# Reading a nanobody interface on acylphosphatase

The target is an acylphosphatase from an unclassified Nitratiruptor, a member of a family of small enzymes that hydrolyze acyl phosphates.

Target sequence: MKNCRCRVYGRVQGVWFRKFTQNIANELGVSGWVRNMPDGSVEIEASMPKNVWPKFYEAIKQGPPLARVDRIEVEDIDKSYSGGFEVVR

The binder is a 116-residue nanobody, numbered sequentially along its chain rather than by an antibody scheme.

Starting design: QVQLVESGGGLVRTGGSLRLSCAASGSTSGIVYMKWYRQAPGLQREWIATILSNGIVIYASSVEGRFTGSRENEETVYLYLNNLEPEDTAVYYCEVTVLPGGRGYWGQGTQVTVSS

Predicted starting complex, target first:
Amino acid sequence: MKNCRCRVYGRVQGVWFRKFTQNIANELGVSGWVRNMPDGSVEIEASMPKNVWPKFYEAIKQGPPLARVDRIEVEDIDKSYSGGFEVVR
Amino acid sequence: QVQLVESGGGLVRTGGSLRLSCAASGSTSGIVYMKWYRQAPGLQREWIATILSNGIVIYASSVEGRFTGSRENEETVYLYLNNLEPEDTAVYYCEVTVLPGGRGYWGQGTQVTVSS
């Protein structure tokens, strides 16, 4: 299993990024959450099979049409999620 | 408003191939995803693939390796169905989500029938 925290920088708030992420996660069977951060970035914590990770990462890197993803920081974490994928406040 | 037209379905024998197409028209700026679904008789609609604006395709595990999606342009995508089996018999639908608002639009579907 891949358990990670991703911090997504760029023009990623106010562009439907969190809903885009949730949709991709639901299609791929990724569990976890996504939220806007006060500094303008988006934070994701997610759990998925290791073979799913490349697809999830590439989708997030693309983002929805109005987004501009400049940088993604990825960190392995100990926390594991199951169930669905949620947009958090 | 967006209109979607699927085409390319038909009758094909087991092991055969088809190319489906989906063409969007109308107010197509802001399309987020172009997706393929299918619905076999008596079953729920099944997501098959999502084609992103940059051409990246995400596949359901049930079709990965046999079906290939591609994007020709902003409004047109294809689904190549290879090594077809009777279980692939279904109506194949295209769906788009459009910003702003996240509104979804569906086509009428195209029938694929795989005979043994």

The site spans a helical surface of the target, including F20, N23, I24, E27, L28, K55, E58, A59 and Q62, and loop residues such as W16 and P65. All structures and binding outcomes here are computed predictions, not measurements. Each step is compared with the working design, the best one so far.

## CDR1 and CDR2 against the helices

Problem 1: The binder's I56, in CDR2, rests against the target's E58. Does I to V at position 56 affect binding?

Solution: It doesn't appear to. Predicted binding is about the same, and the working design keeps I56. The shorter valine has no consistent contact with the target, which suggests that touching E58 contributes little.

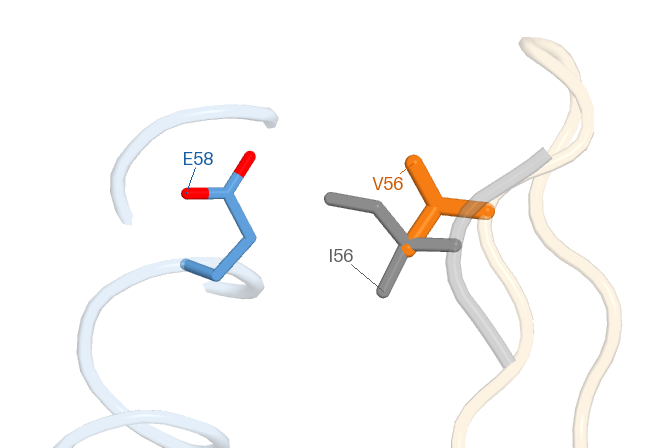
I to V at position 56 beside E58, with the old side chain in gray, the new one in orange and target residues in blue. Only one of the repeated predictions is pictured each time, with dashes for its possible hydrogen bonds; the description keeps to bonds found in a majority of the models.

Problem 2: The binder's Y33, in CDR1, lies against the target's W16, F20 and N23. Does Y to H at position 33 make a tighter or a looser binder?

Solution: Looser, by prediction, so Y33 stays. The variant cannot be placed reliably on the target. Histidine is smaller and more polar than tyrosine, and probably covers this aromatic patch less well.

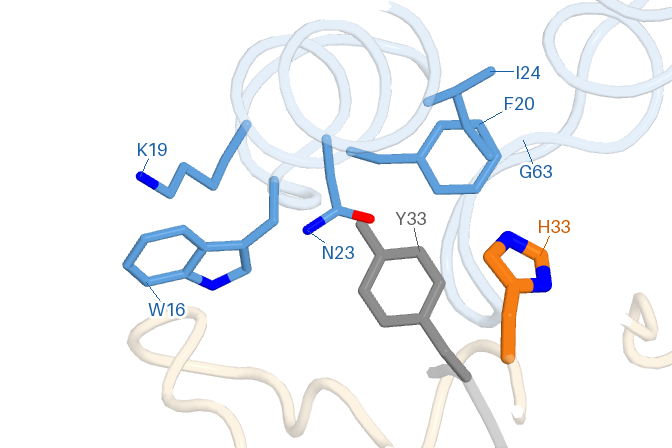
Y to H at position 33, with the target's W16, F20, N23 and I24.

Problem 3: The binder's N54, in CDR2, touches the target's Q62 and hydrogen-bonds to it. If the working design acquires N to R at position 54, which way does binding move?

Solution: Probably nowhere. The prediction is flat, and N54 stays. R54 bonds to Q62 through its own backbone and also bonds to the backbone of Q62. The binder's Y33 gains a hydrogen bond to N23 and its I56 reaches Q62, but its S53 loses a bond to Q62. These changes may roughly cancel.

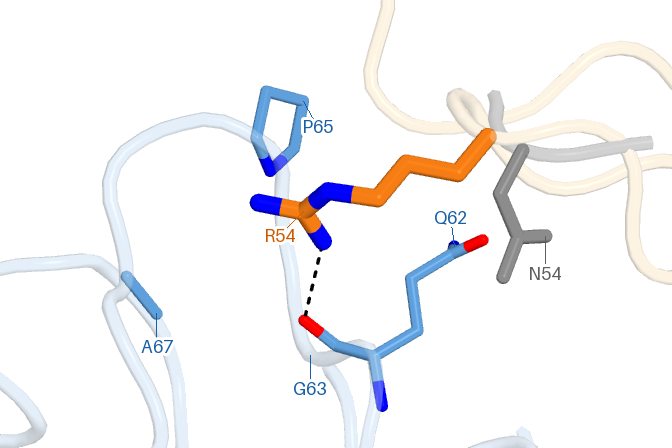
N to R at position 54, with the target's Q62, G63, P65 and A67.

Problem 4: The binder's T50, in CDR2, hydrogen-bonds to the target's E27, while G102, in CDR3, only grazes the target's W16. Is T to S at position 50, together with G to S at position 102, beneficial, detrimental or neutral?

Solution: Detrimental in the prediction, and neither substitution is kept. No dependable complex emerges. Serine retains threonine's hydroxyl but lacks its methyl group, while replacing glycine restricts a loop's backbone. Either could be responsible.

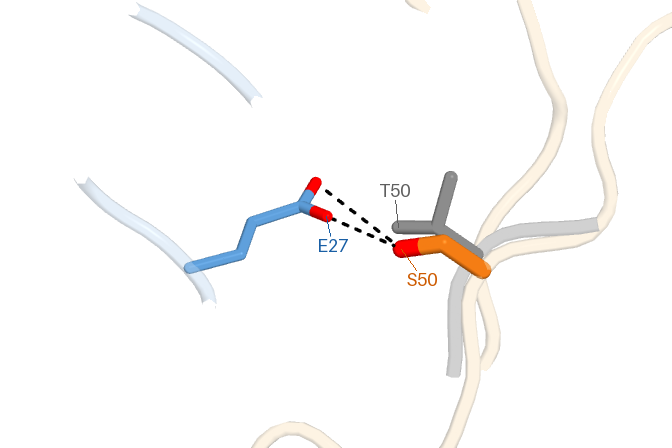
T to S at position 50, with the target's E27.

Problem 5: The binder's V32, in CDR1, sits against the target's F20 and P65. Does V to G at position 32 affect binding?

Solution: It seems to: predicted binding weakens, and V32 stays. The variant's position on the target is uncertain. Glycine likely leaves a gap beside two nonpolar rings and may also loosen CDR1.

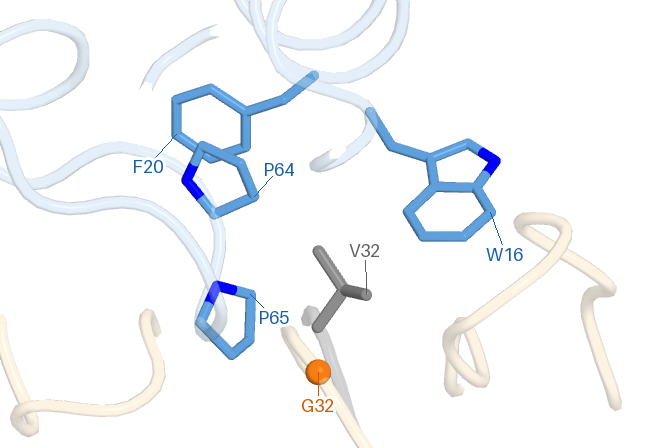
V to G at position 32, with the target's W16, F20, P64 and P65.

Problem 6: The binder's I56 still leans on the target's E58. Is the variant with I to N at position 56 tighter or looser?

Solution: It is predicted to be looser, with no trustworthy pose, so I56 remains. Since valine gives up the E58 contact at no apparent cost, that contact is an unlikely explanation. A branched, nonpolar side chain may help hold CDR2 in shape in a way asparagine cannot.

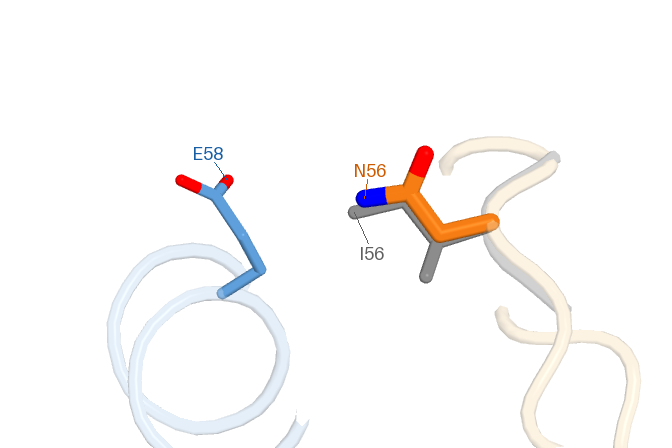
I to N at position 56 near the target's E58, with the variant overlaid on the working design's pose.

## Around the target's K55, W16, Q62 and E27

Problem 7: The binder's Y59, in CDR2, only brushes the target's K55. With Y to E at position 59, which way would binding move?

Solution: Upward, and by a large predicted margin. E59 joins the working design. It too makes only slight contact with K55, although the binder's L52 now meets the target's I24 and the binder's I58 meets E27. A negative charge near lysine may be favorable, and CDR2 may settle more closely, but the contacts do not fully explain so large a gain.

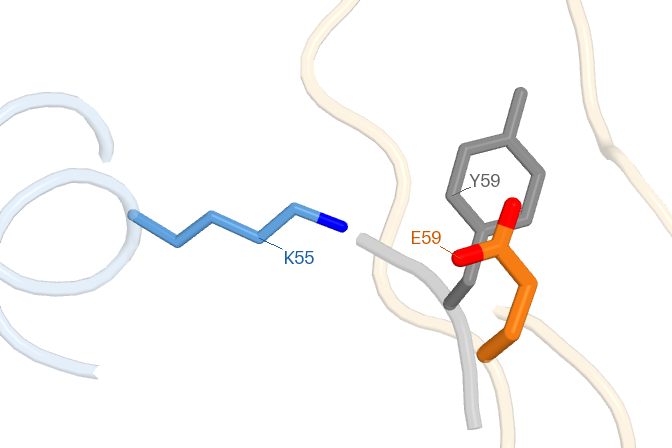
Y to E at position 59, with the target's K55.

Problem 8: The binder's L99, in CDR3, lies against the target's W16. Is L to F at position 99 beneficial, detrimental or neutral?

Solution: Strongly detrimental, according to the prediction, so L99 stays. F99 touches W16 and also the target's P64. The binder's V32 picks up P64 but loses the contact it has with W16 in the working design. The bulkier ring may disturb the fit around W16, so reaching more of the target need not help.

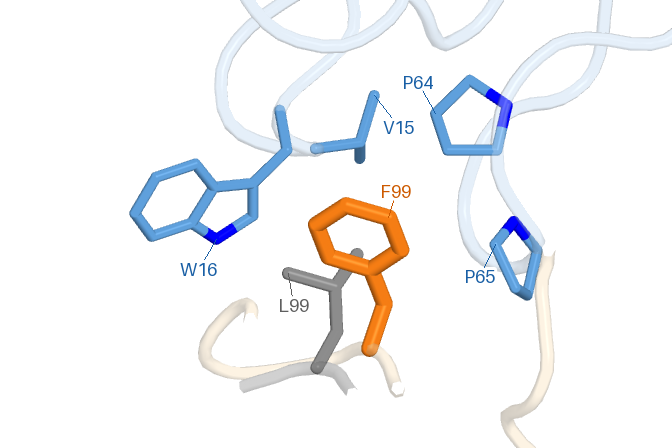
L to F at position 99, with the target's V15, W16, P64 and P65.

Problem 9: The binder's N54 still touches and hydrogen-bonds to the target's Q62. With E59 now in place, does N to R at position 54 affect binding?

Solution: It doesn't appear to. The prediction is again level, and N54 stays. R54 lies against Q62 and bonds to it through the binder's backbone, while the binder's I58 loses contact with E27. A backbone bond needs no particular side chain, which may explain the tolerance.

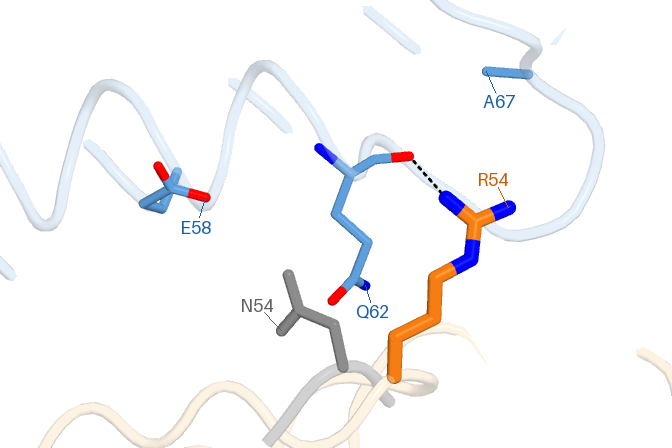
N to R at position 54, with the target's E58, Q62 and A67.

Problem 10: The binder's E59 and G102 lightly touch the target's K55 and W16, respectively. Does E to R at position 59, with G to W at position 102, give a tighter or a looser binder?

Solution: Much looser, as modeled, and both are dropped. The complex has no reliable arrangement. Arginine could repel K55, and tryptophan could crowd the space by W16, but this step cannot separate the two effects.

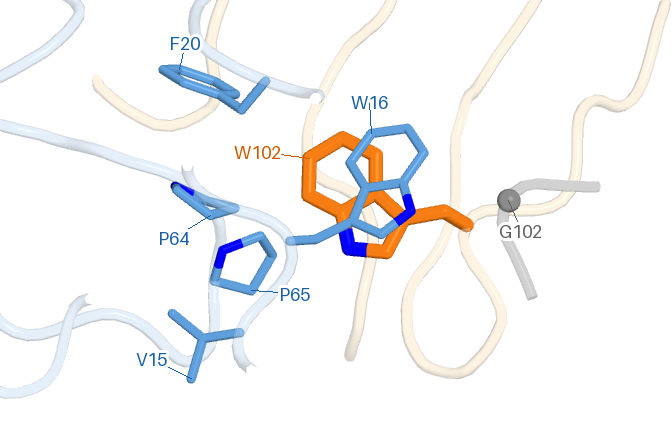
G to W at position 102 near the target's V15, W16 and F20, with the variant overlaid on the working design's pose.

Problem 11: The binder's T50 rests against the target's E27 and hydrogen-bonds to it. Where would T to M at position 50 take binding?

Solution: Sharply downward in the prediction, so T50 remains. The variant finds no convincing placement. Methionine has no hydroxyl to offer the carboxylate of E27, and its longer side chain probably fits poorly here.

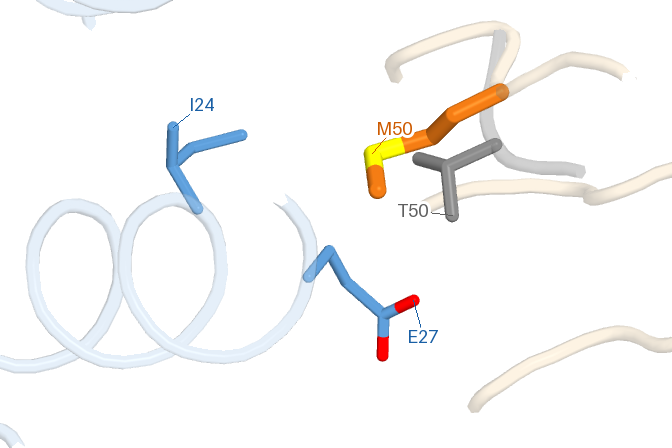
T to M at position 50, with the target's I24 and E27.

Problem 12: The binder's N54 has its contact and hydrogen bond with the target's Q62. Which label suits N to T at position 54: beneficial, detrimental or neutral?

Solution: Neutral, by prediction, and the working design is unchanged. T54 stays against Q62 and bonds to it through both side chain and backbone. As with arginine, a different side chain seems acceptable while the link to Q62 survives.

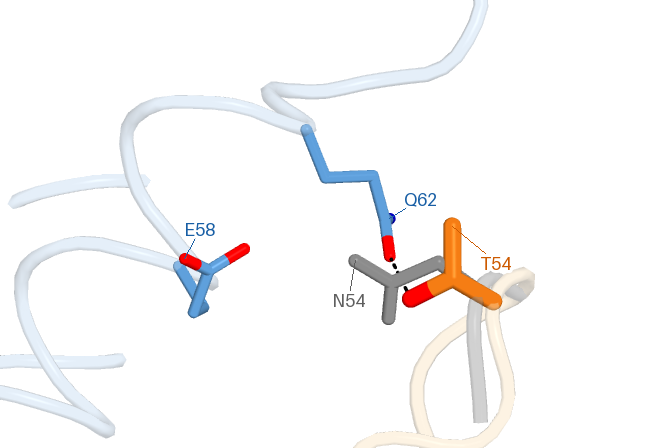
N to T at position 54, with the target's E58 and Q62.

Problem 13: The binder's L99 sits against the target's W16. Does L to D at position 99 affect binding?

Solution: It seems to: predicted binding weakens greatly, and L99 stays. D99 makes no lasting target contact. The binder's P100 meets W16 instead, and its V32 loses W16, as it does with phenylalanine. A short, charged side chain is probably a poor partner for the indole ring. Together, the two substitutions suggest that both size and nonpolar character matter here.

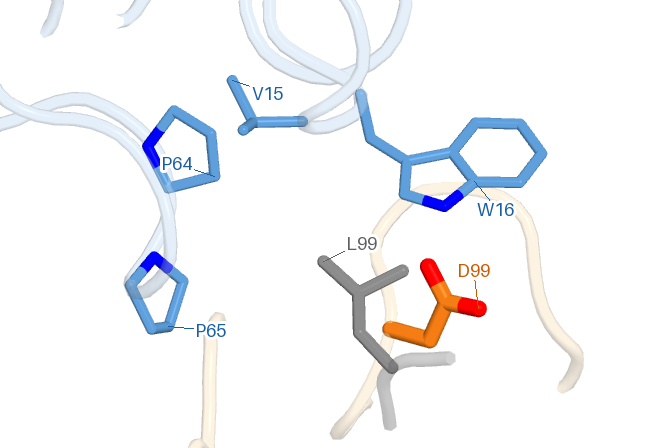
L to D at position 99, with the target's V15, W16, P64 and P65.

## Facing the target's F20 and N23

Problem 14: In the working design, the binder's Y33 lies against the target's F20 and N23. Is Y to N at position 33 tighter or looser?

Solution: Far looser in the prediction, so Y33 stays. No well-defined complex results. Asparagine could in principle hydrogen-bond to N23, but it lacks the broad ring that likely suits F20.

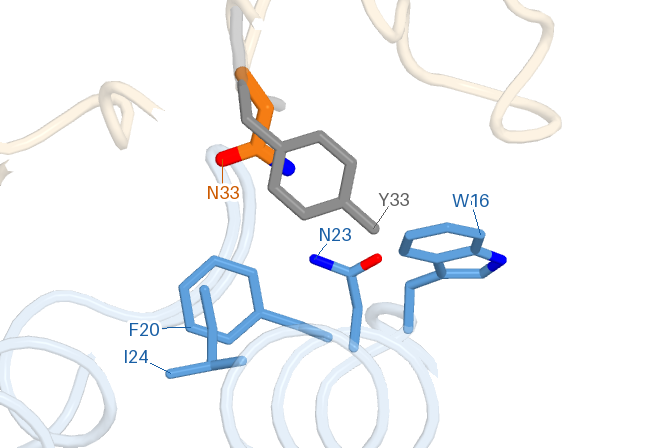
Y to N at position 33 near the target's W16, F20, N23 and I24, with the variant overlaid on the working design's pose.

Problem 15: Starting again from the binder's Y33 against the target's F20 and N23, which way would Y to S at position 33 move binding?

Solution: Steeply downward, the prediction says, and Y33 is retained. The pose is again uncertain. Serine offers a hydroxyl, as tyrosine does, so the missing ring is the likelier cause.

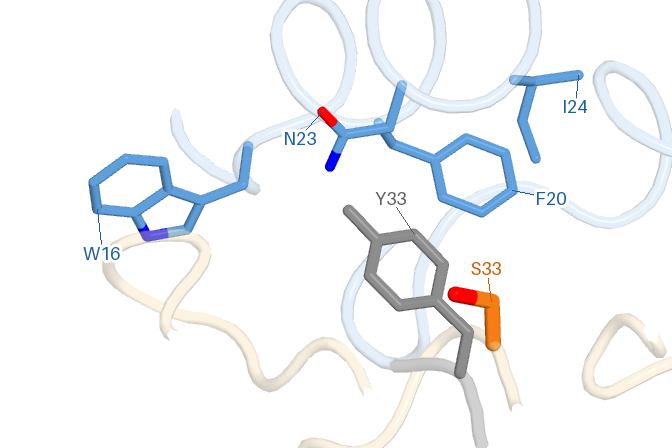
Y to S at position 33, with the target's W16, F20, N23 and I24.

Problem 16: With the binder's Y33 still meeting the target's F20 and N23, is Y to W at position 33 beneficial, detrimental or neutral?

Solution: Beneficial, as computed, and W33 enters the working design. It touches the same partners, F20 and N23, so its larger ring probably covers them more fully. That fits the predicted losses with the smaller, more polar histidine, asparagine and serine.

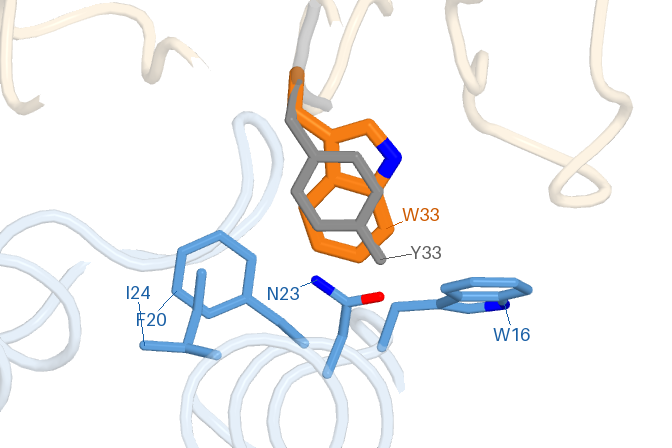
Y to W at position 33, with the target's W16, F20, N23 and I24.

## Beside the target's P65 and Q62

Problem 17: The binder's G30, in CDR1, just skims the target's P65, while its N54 touches and bonds to the target's Q62. Does G to V at position 30, with N to G at position 54, affect binding?

Solution: It seems to: predicted binding improves, and both substitutions are kept. V30 settles against P65 and L66, and G54 bonds to Q62 through its backbone. The binder's L52 and I56 gain contact with Q62, and its framework E64 forms a salt bridge with the target's K55. In exchange, the binder's L52 leaves I24, its S53 loses a hydrogen bond to Q62, and its V57 loses a backbone bond to K55. Valine may supply useful nonpolar surface and glycine may ease the CDR2 turn, but neither can be credited alone.

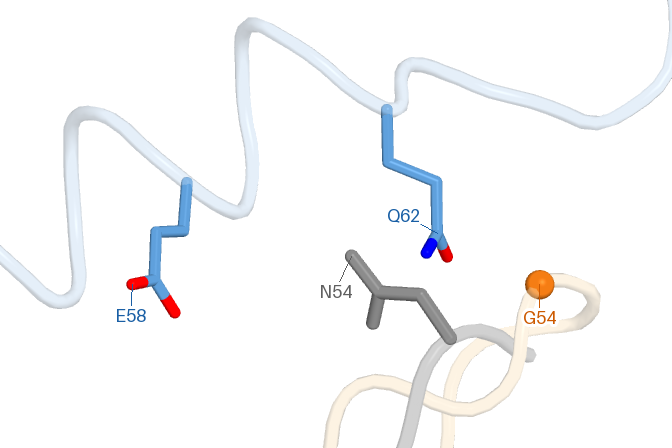
N to G at position 54, with the target's E58 and Q62.

## What this target wants

The best design overall comes from step 17 and carries V30, W33, G54 and E59. It is predicted to bind far better than the starting design, and its interface is modeled with confidence.

Final design: QVQLVESGGGLVRTGGSLRLSCAASGSTSVIVWMKWYRQAPGLQREWIATILSGGIVIEASSVEGRFTGSRENEETVYLYLNNLEPEDTAVYYCEVTVLPGGRGYWGQGTQVTVSS

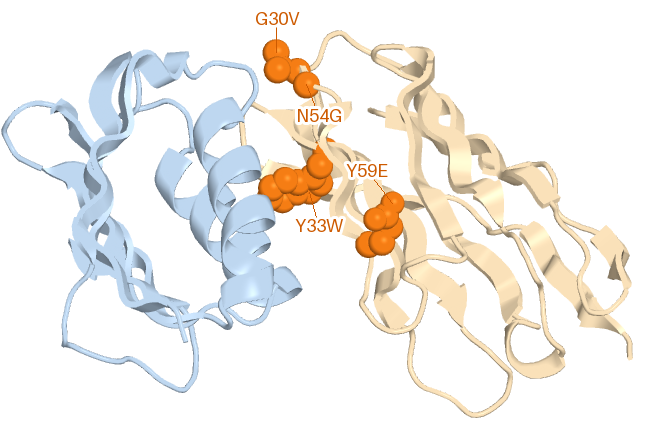
The final complex, with the target in pale blue, the binder in pale orange and side chains that differ from the start as orange spheres.

The predictions favor nonpolar cover for the target's W16, F20 and P65. On the binder, that means a large aromatic at position 33, with tryptophan the best of those tried, valine at 32 and leucine at 99. V30 extends this cover to L66, though it is tested only alongside G54.

The target's E27 has polar partners in the modeled complex: a salt bridge from the binder's K35 and hydrogen bonds from its W47 and T50. Nearby, the binder's L52 and I58 provide nonpolar contacts with the helices, though of these five positions only 50 is varied. The predictions favor glutamate over tyrosine at 59, near the target's K55, and isoleucine or valine at 56. Position 54 is permissive, with every variant tried keeping a backbone bond to the target's Q62.

The predictions argue against smaller, more polar residues at 33, glycine at 32, methionine at 50, asparagine at 56, and phenylalanine or aspartate at 99. Both paired substitutions that replace G102 also fare worse in the models, so glycine is the cautious choice there, although its own contribution is unresolved.